The target is a TATA-binding protein interacting (TIP20) domain-containing protein from Mesangiospermae.

Target sequence: MGEQETSEDVGSHYDLSFLSNLLTDITCSKLLPVVINASKDRVPNIKFNVAKVLQSLIPIVDQSVVEKKIRPCLVELSEDPDVDVRFFASQALESSNQVMMS

Starting nanobody, numbered sequentially along the chain: QLQLVESGGGLVQPGGSLRLSCEASGFTFSKTIDYWYRQAPGKQRELVAFIAIKGIPTYADSVKGRFTISRDNAKNTVYLQMNSLRPEDTAIYYCAKFVFYDEKSRHYWGKGTPVTVSS

Modelled complex:
């Protein structure tokens, strides 16, 4: 068994950037659809917990996922009949915001 | 670009009233969520009230029954009517607008208007 490659080898590709990208792919394909589907539940306790979970996902998913998947769900929850659901959805929306100067 | 300008703040005695206005200049948007926040010196900013896209208002417990948020789309202005003011309502009040257009969203902040409730 000769030497394996040392530069540009697989070991250096398992850093935090690579793991973060992998976690993002799993989150978007496996977890997020389940959480968004739960936002359609009639029980207010489930819906405001969905808002809390979506808020926690914002810093770990891509901005495009936030804009295309998370924010539309939170906007719907901000109009829910239940006051607690609306309040948690609004907090999640505000926390998703990065100040945009454009 | 969209700019938000608050007005209507000032000094008022306890029990008094003020009406804050938040006028947006620039594009007119039909799908917005409009917010009022406040921040007292040395404290974290807190949400006071917001009005959702369909017009449903929501209030923090500390102001419910005393404050009313409303929106006049024709004037591109959002209001906060503040009644029965207390010293703990003293803060800089900020409006914010979450705007949706062309499958995008933007969040805009005003510069703030000071409100002091003091005898």
């Amino acid at each position: 068994m000769g030497e394996q490659e040392t530069s540009e080898d697989v070991g250096s590709h398992y850093d935090l950037s690579f793991l973060s990208n992998l976690l993002t792919d799993i989150t978007c394909s496996k977890l997020l659809p389940v959480v968004i589907n739960a936002s359609k539940d009639r029980v207010p306790n489930i819906k405001f917990n969905v808002a809390k979970v979506l808020q926690s996902l914002i810093p770990i998913v891509d901005q495009s996922v936030v804009e295309k998947k998370i924010r539309p769900c939170l906007v719907e929850l901000s109009e829910d009949p239940d006051v607690d659901v609306r309040f948690f959805a609004s907090q999640a929306l505000e926390s998703s915001n990065q100040v945009m100067m454009s | 670009q969209l700019q938000l300008v608050e007005s209507g703040g000032g000094l008022v005695q306890p029990g008094g009233s003020l009406r804050l206005s938040c006028e947006a200049s620039g594009f007119t948007f039909s799908k917005t969520i409009d917010y009022w926040y406040r921040q007292a010196p040395g404290k974290q900013r807190e949400l006071v009230a917001f009005i959702a896209i369909k017009g449903i208002p929501t209030y923090a417990d500390s102001v419910k029954g005393r404050f009313t948020i409303s929106r006049d789309n024709a004037k591109n202005t959002v209001y906060l009517q503040m009644n029965s003011l207390r010293p703990e309502d003293t803060a800089i009040y900020y409006c914010a607008k979450f705007v949706f257009y062309d499958e995008k969203s933007r969040h805009y902040w005003g510069k703030g208007t000071p409100v002091t409730v003091s005898s």

All structures and mutation effects described here come from computation, not from experiment.

## Mutant 1: position 33

The nanobody receives valine in place of Ile33, in CDR1. The starting design has no reliably modelled binding mode, so the isoleucine's contacts are unknown. Predicted binding is reduced. The mutant cannot be placed reliably either, leaving the loss unexplained, and the starting design remains the current lead.

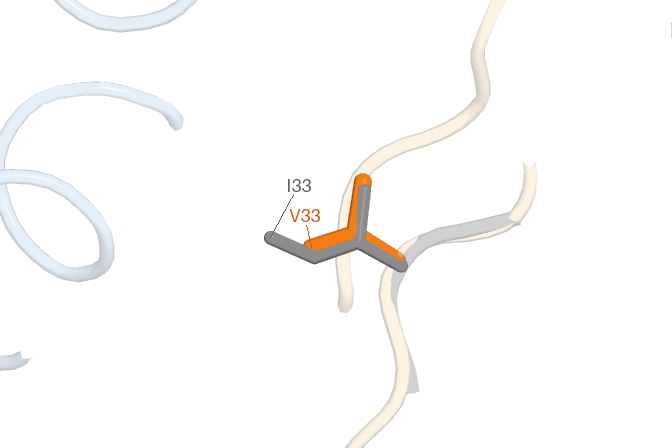
Valine (orange) in place of Ile33 (gray, overlaid), with no target residue (blue in other close-ups) near enough to draw. These views use one predicted model apiece and draw its polar contacts as dashes; the text counts only contacts that most of the models share.

## Mutant 2: positions 35 and 100

Methionine in place of Tyr35 is paired with tryptophan in place of Phe100, again without known contacts. The pair is predicted to be deleterious and is dropped. No dependable structure shows which mutation is responsible.

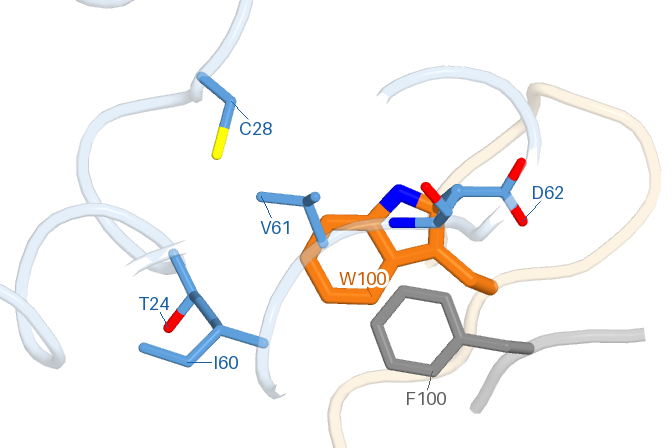
Tryptophan in place of Phe100 (overlaid), with target Thr24, Cys28, Ile60, Val61 and Asp62.

## Mutant 3: position 98

CDR3 takes methionine in place of Phe98, whose partners are also undefined. Predicted binding is improved, making this the current lead. A credible complex now appears, with Met98 against target Leu93. A flexible hydrophobic chain probably fits here more easily than a rigid ring.

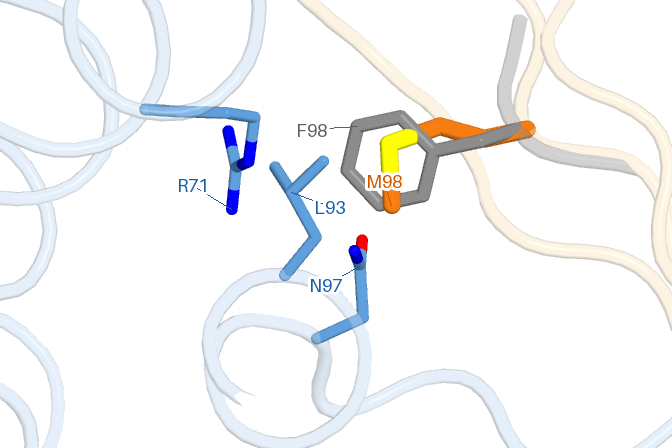
Methionine in place of Phe98, with target Arg71, Leu93 and Asn97.

## Mutant 4: position 54

Lys54 in CDR2 lies against target Glu79 and hydrogen-bonds to it through the backbone. With alanine in place of Lys54, the nanobody is predicted to bind much more weakly. Its placement becomes uncertain, suggesting that lysine's length or positive charge matters beside the glutamate.

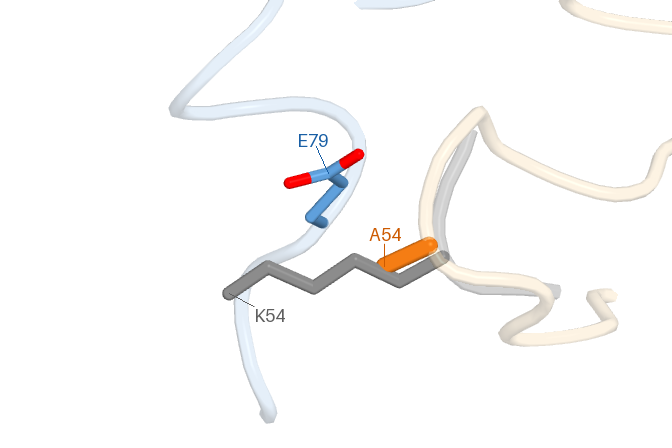
Alanine in place of Lys54, with target Glu79.

## Mutant 5: position 107

Tryptophan in place of His107 enlarges a CDR3 ring that touches target Glu94 and Asn97. Predicted binding is essentially unchanged, and the current lead keeps histidine. The larger ring meets the same residues and apparently adds little.

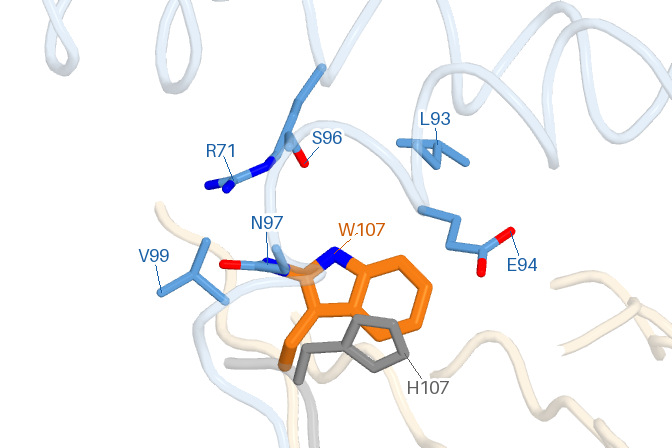
Tryptophan in place of His107, with target residues including Leu93, Glu94 and Asn97.

## Mutant 6: position 35

Tyr35 in CDR1 only grazes target Ser90 and Leu93. Tryptophan in place of Tyr35 is predicted to be beneficial and joins the current lead. Trp35 hydrogen-bonds to target Ser90 and rests against Leu93 and Glu94, so the indole probably spans a gap that tyrosine leaves open. Nanobody Trp109 also gains contact with target Glu94, while nanobody Tyr37 loses its hydrogen bond to that residue.

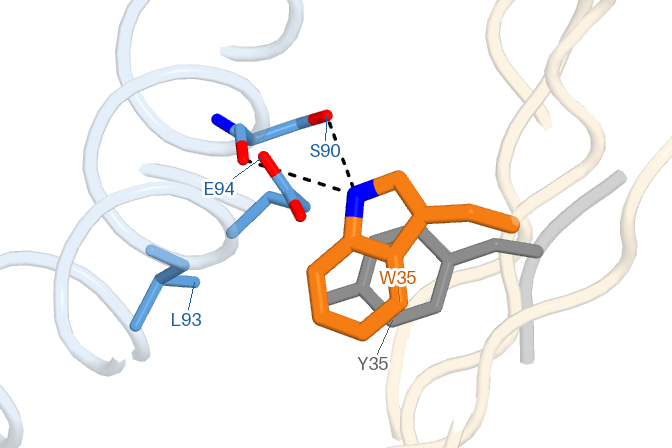
Tryptophan in place of Tyr35, with target Ser90, Leu93 and Glu94.

## Mutant 7: positions 104 and 107

This mutant combines glycine in place of Lys104, which has no consistent partner, with tryptophan in place of His107, which touches target Glu94. It is predicted to bind more tightly, and both mutations are carried forward.

Gly104 brushes target Glu67, and Trp107 covers target Glu94 and Asn97. Nanobody Tyr37 regains its hydrogen bond to Glu94, while Trp35 and Trp109 lose contact with that glutamate. Trp107 alone is neutral in an earlier background, so glycine may help by relaxing the loop, but neither mutation is isolated here.

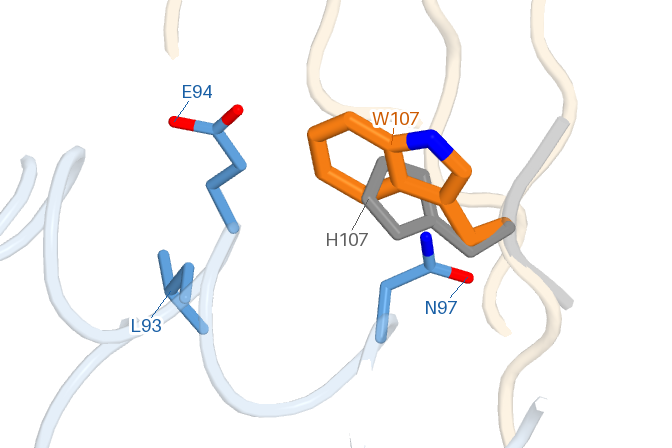
Tryptophan in place of His107, with target Leu93, Glu94 and Asn97.

## Mutant 8: positions 52 and 103

Glycine in place of Ala52 accompanies aspartate in place of Glu103. The alanine sits against target Glu79, whereas Glu103 makes no lasting contact. Predicted binding is reduced, and neither is kept. Gly52 scarcely reaches Glu79, and nanobody Phe50 loses target Ser78, although nanobody Ile33 gains target Val75. Looser CDR2 packing is a plausible cause.

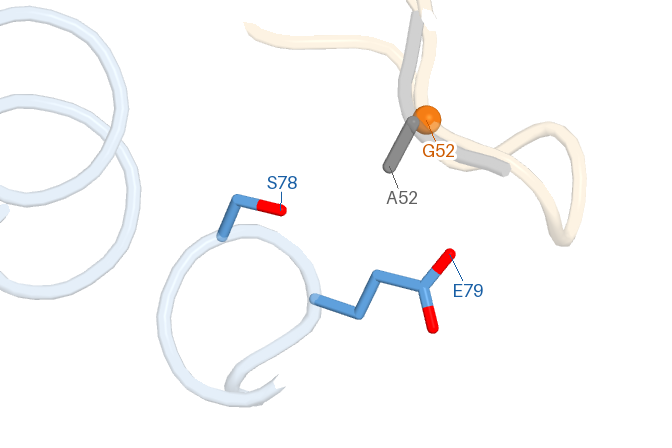
Glycine in place of Ala52, with target Ser78 and Glu79.

## Mutant 9: position 53

Proline in place of Ile53 alters a CDR2 residue whose backbone hydrogen-bonds to target Glu79. The mutation is predicted to be strongly deleterious. Pro53 touches Glu79, but the bond is gone, probably because proline has no amide hydrogen to donate. Nanobody Phe50 also loses contact with target Ser78.

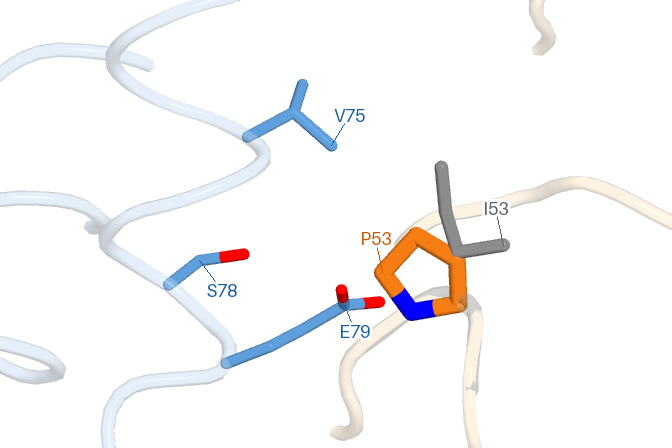
Proline in place of Ile53, with target Val75, Ser78 and Glu79.

## Mutant 10: position 56

Ile56 in CDR2 nestles against target Glu79 and Arg86. With glycine in place of Ile56, predicted binding is sharply reduced. No reliable complex emerges, which suggests that packing along the carbon portions of these charged side chains is important.

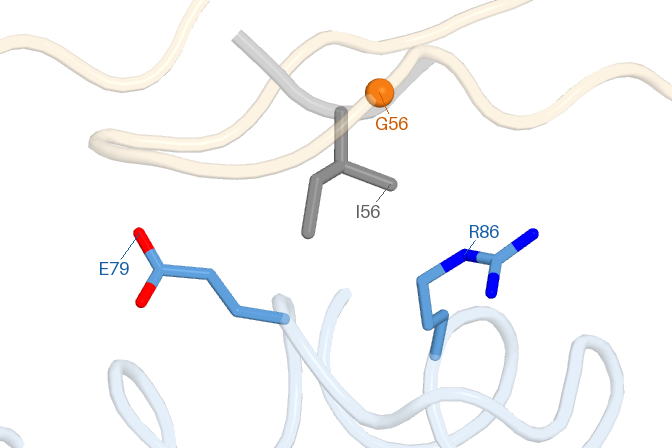
Glycine in place of Ile56, overlaid on the earlier complex, with target Glu79 and Arg86.

## Mutant 11: position 52

Leucine in place of Ala52 enlarges the side chain touching target Glu79. This mutant is predicted to bind far more weakly. It has no well-defined binding mode, and the likely reason is that leucine overfills a space suited to a methyl group.

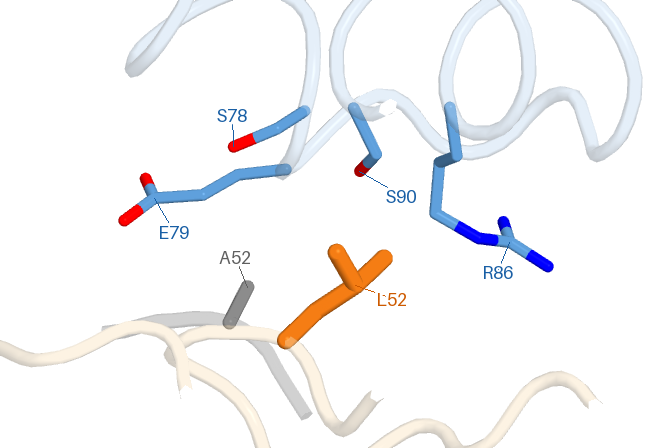
Leucine in place of Ala52, with target Ser78, Glu79, Arg86 and Ser90.

## Mutant 12: positions 53 and 105

Glutamate in place of Ile53 comes with glycine in place of Ser105. The Ile53 backbone bonds to target Glu79, and Ser105 in CDR3 hydrogen-bonds to target Glu67 and Arg71. Predicted binding is greatly reduced, with no trustworthy placement. Repulsion from Glu79, loss of the serine hydroxyl, or both could be responsible.

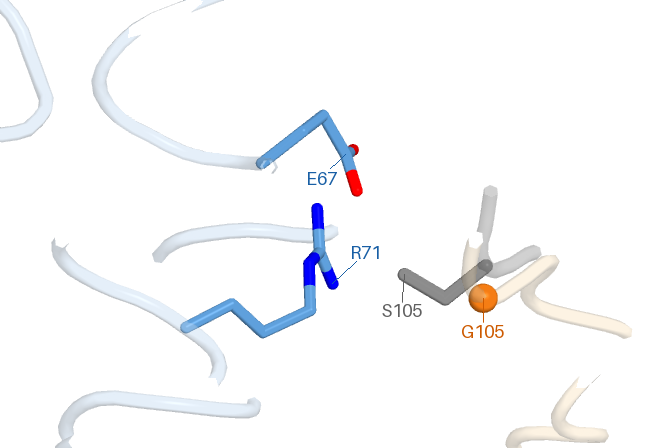
Glycine in place of Ser105, with target Glu67 and Arg71.

## Mutant 13: position 100

Tyrosine in place of Phe100 adds a hydroxyl to the CDR3 ring resting on target Val75. The nanobody is predicted to bind more weakly. The ring still meets Val75, and nanobody Trp107 gains target Leu93, so the contacts do not explain the loss.

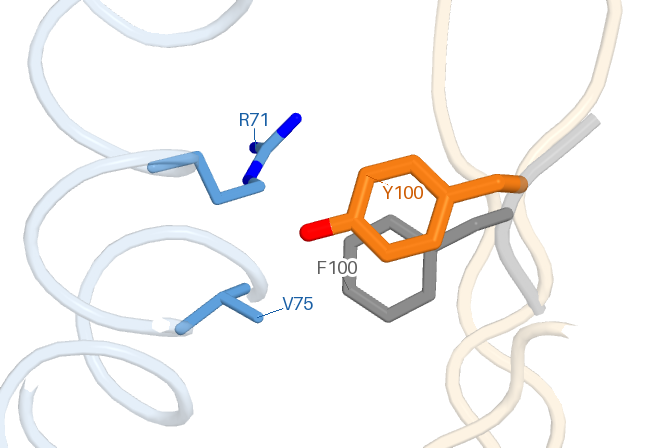
Tyrosine in place of Phe100, with target Arg71 and Val75.

## Mutant 14: position 57

Pro57 in CDR2 makes only glancing contact with target Arg86. Valine in place of Pro57 is predicted to be highly deleterious. Val57 gains a backbone hydrogen bond to Arg86, but nanobody Tyr37 loses its bond to target Glu94. Proline's rigidity may be worth more to the loop than the new bond.

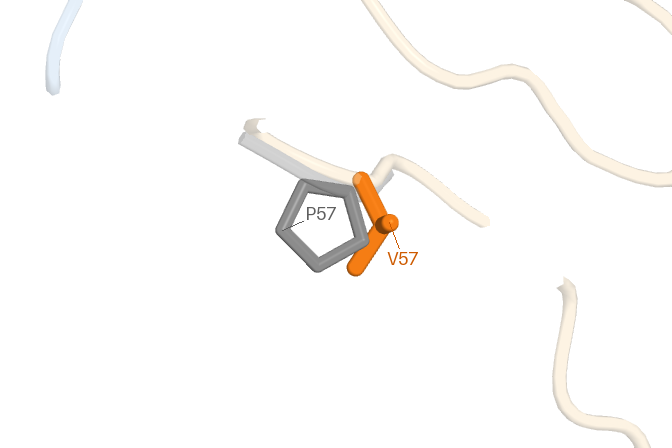
Valine in place of Pro57, with no target residue near enough to draw.

## Mutant 15: position 53

Leucine in place of Ile53 moves the side-chain branch of a residue whose backbone bonds to target Glu79. The change is predicted to be neutral, and the current lead retains isoleucine. Leu53 keeps the bond and adds contact with target Val75, suggesting that the backbone interaction matters more than the exact hydrophobic shape.

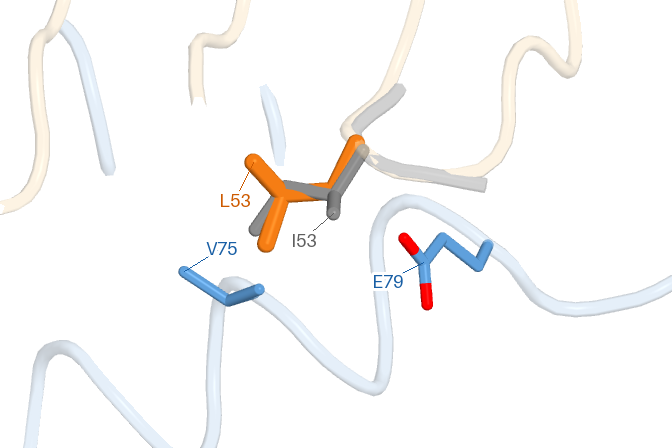
Leucine in place of Ile53, with target Val75 and Glu79.

## Mutant 16: position 98

Met98 now lies against target Arg71 and Leu93, and phenylalanine in place of Met98 restores the starting residue. Predicted binding is severely reduced. The complex is again poorly defined, supporting the inference that this site accommodates a pliable chain better than a ring.

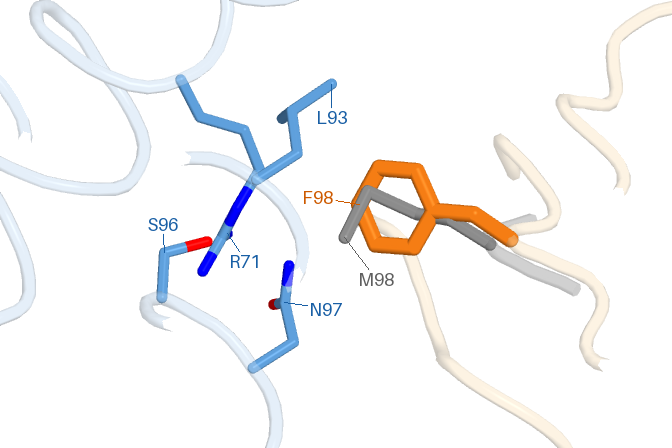
Phenylalanine in place of Met98, with target Arg71, Leu93, Ser96 and Asn97.

## Mutant 17: positions 33 and 52

Phenylalanine in place of Ile33 is combined with asparagine in place of Ala52. The isoleucine skims target Val75, Ser78 and Leu93, and the alanine touches target Glu79. The mutant is predicted to bind much more weakly and cannot be positioned with confidence. Both side chains grow, so either could crowd the interface.

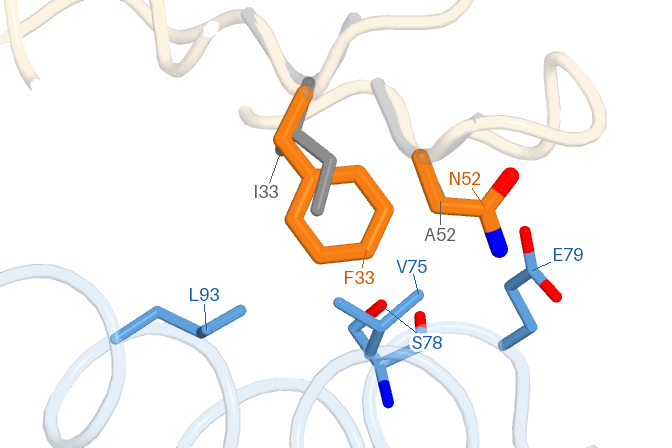
Phenylalanine in place of Ile33 and asparagine in place of Ala52, overlaid on the earlier complex, with target Val75, Ser78, Glu79 and Leu93.

## Mutant 18: position 52

Glycine in place of Ala52, this time alone, removes the methyl group beside target Glu79. Predicted binding is reduced. As in mutant 8, contact with Glu79 fades and nanobody Phe50 loses target Ser78, so the missing methyl could account for that earlier result too.

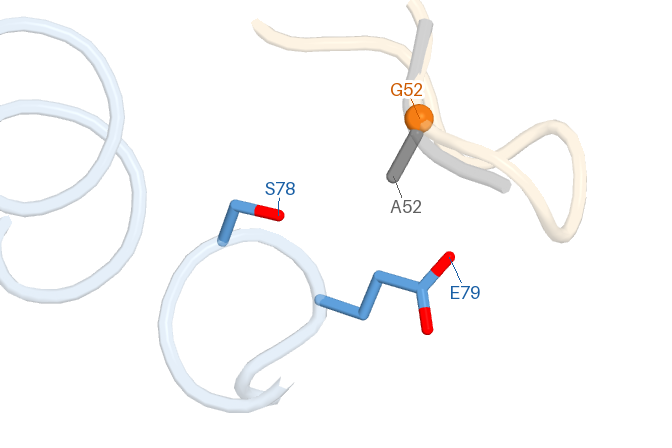
Glycine in place of Ala52, with target Ser78 and Glu79.

## Mutant 19: positions 56 and 105

Threonine in place of Ile56 changes a residue lying against target Glu79 and Arg86, while leucine in place of Ser105 changes one bonded to target Glu67 and Arg71. Together they are predicted to be strongly deleterious, and no convincing complex remains. Reduced hydrophobic packing and a lost hydroxyl are both plausible causes.

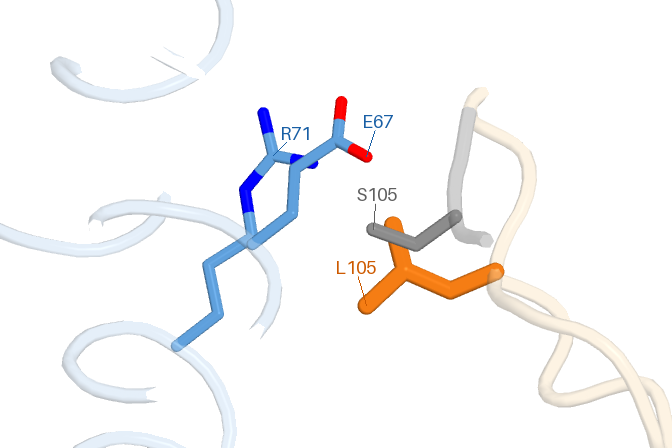
Leucine in place of Ser105, with target Glu67 and Arg71.

## What the predictions favor

The best design overall is mutant 7, which carries Trp35, Met98, Gly104 and Trp107. It is predicted to bind far more tightly than the start, although confidence in its modelled interface is moderate.

Final sequence: QLQLVESGGGLVQPGGSLRLSCEASGFTFSKTIDWWYRQAPGKQRELVAFIAIKGIPTYADSVKGRFTISRDNAKNTVYLQMNSLRPEDTAIYYCAKMVFYDEGSRWYWGKGTPVTVSS

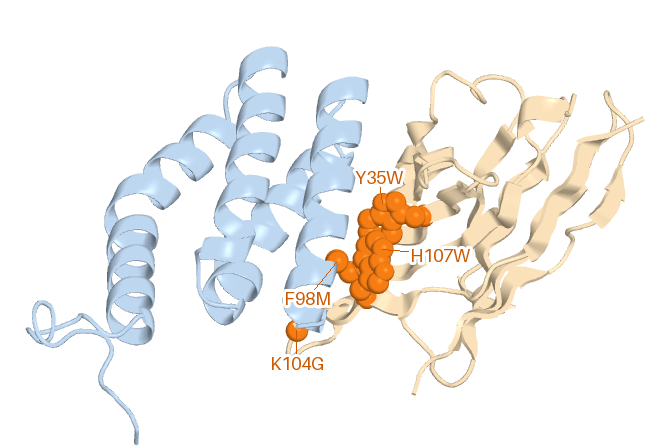
The final complex, with the target pale blue, the nanobody pale orange and side chains that differ from the start as orange spheres.

On this helical surface, the predictions favor a CDR2 fitted closely around target Glu79 and Arg86. That means alanine at 52, isoleucine or leucine with a free backbone amide at 53, lysine at 54, isoleucine at 56 and proline at 57. Nanobody Leu47, Phe50 and Thr58 extend the interface across target Ser78, Arg86, Phe87 and Ser90, and nanobody Tyr37 bonds to target Glu94, though these positions are untested.

Around target Leu93, the preferred side chains are tryptophan at 35, which also bonds to target Ser90, and flexible methionine at 98. Phenylalanine at 100 suits target Val75, and Gly104 and Trp107 are favored as a pair. Serine at 105 appears to suit target Glu67 and Arg71, although it is never changed alone.

The predictions argue most strongly against leucine at 52, proline at 53, trimming the side chains at 54 or 56, valine at 57 and phenylalanine at 98. Glycine at 52 and tyrosine at 100 carry smaller predicted penalties.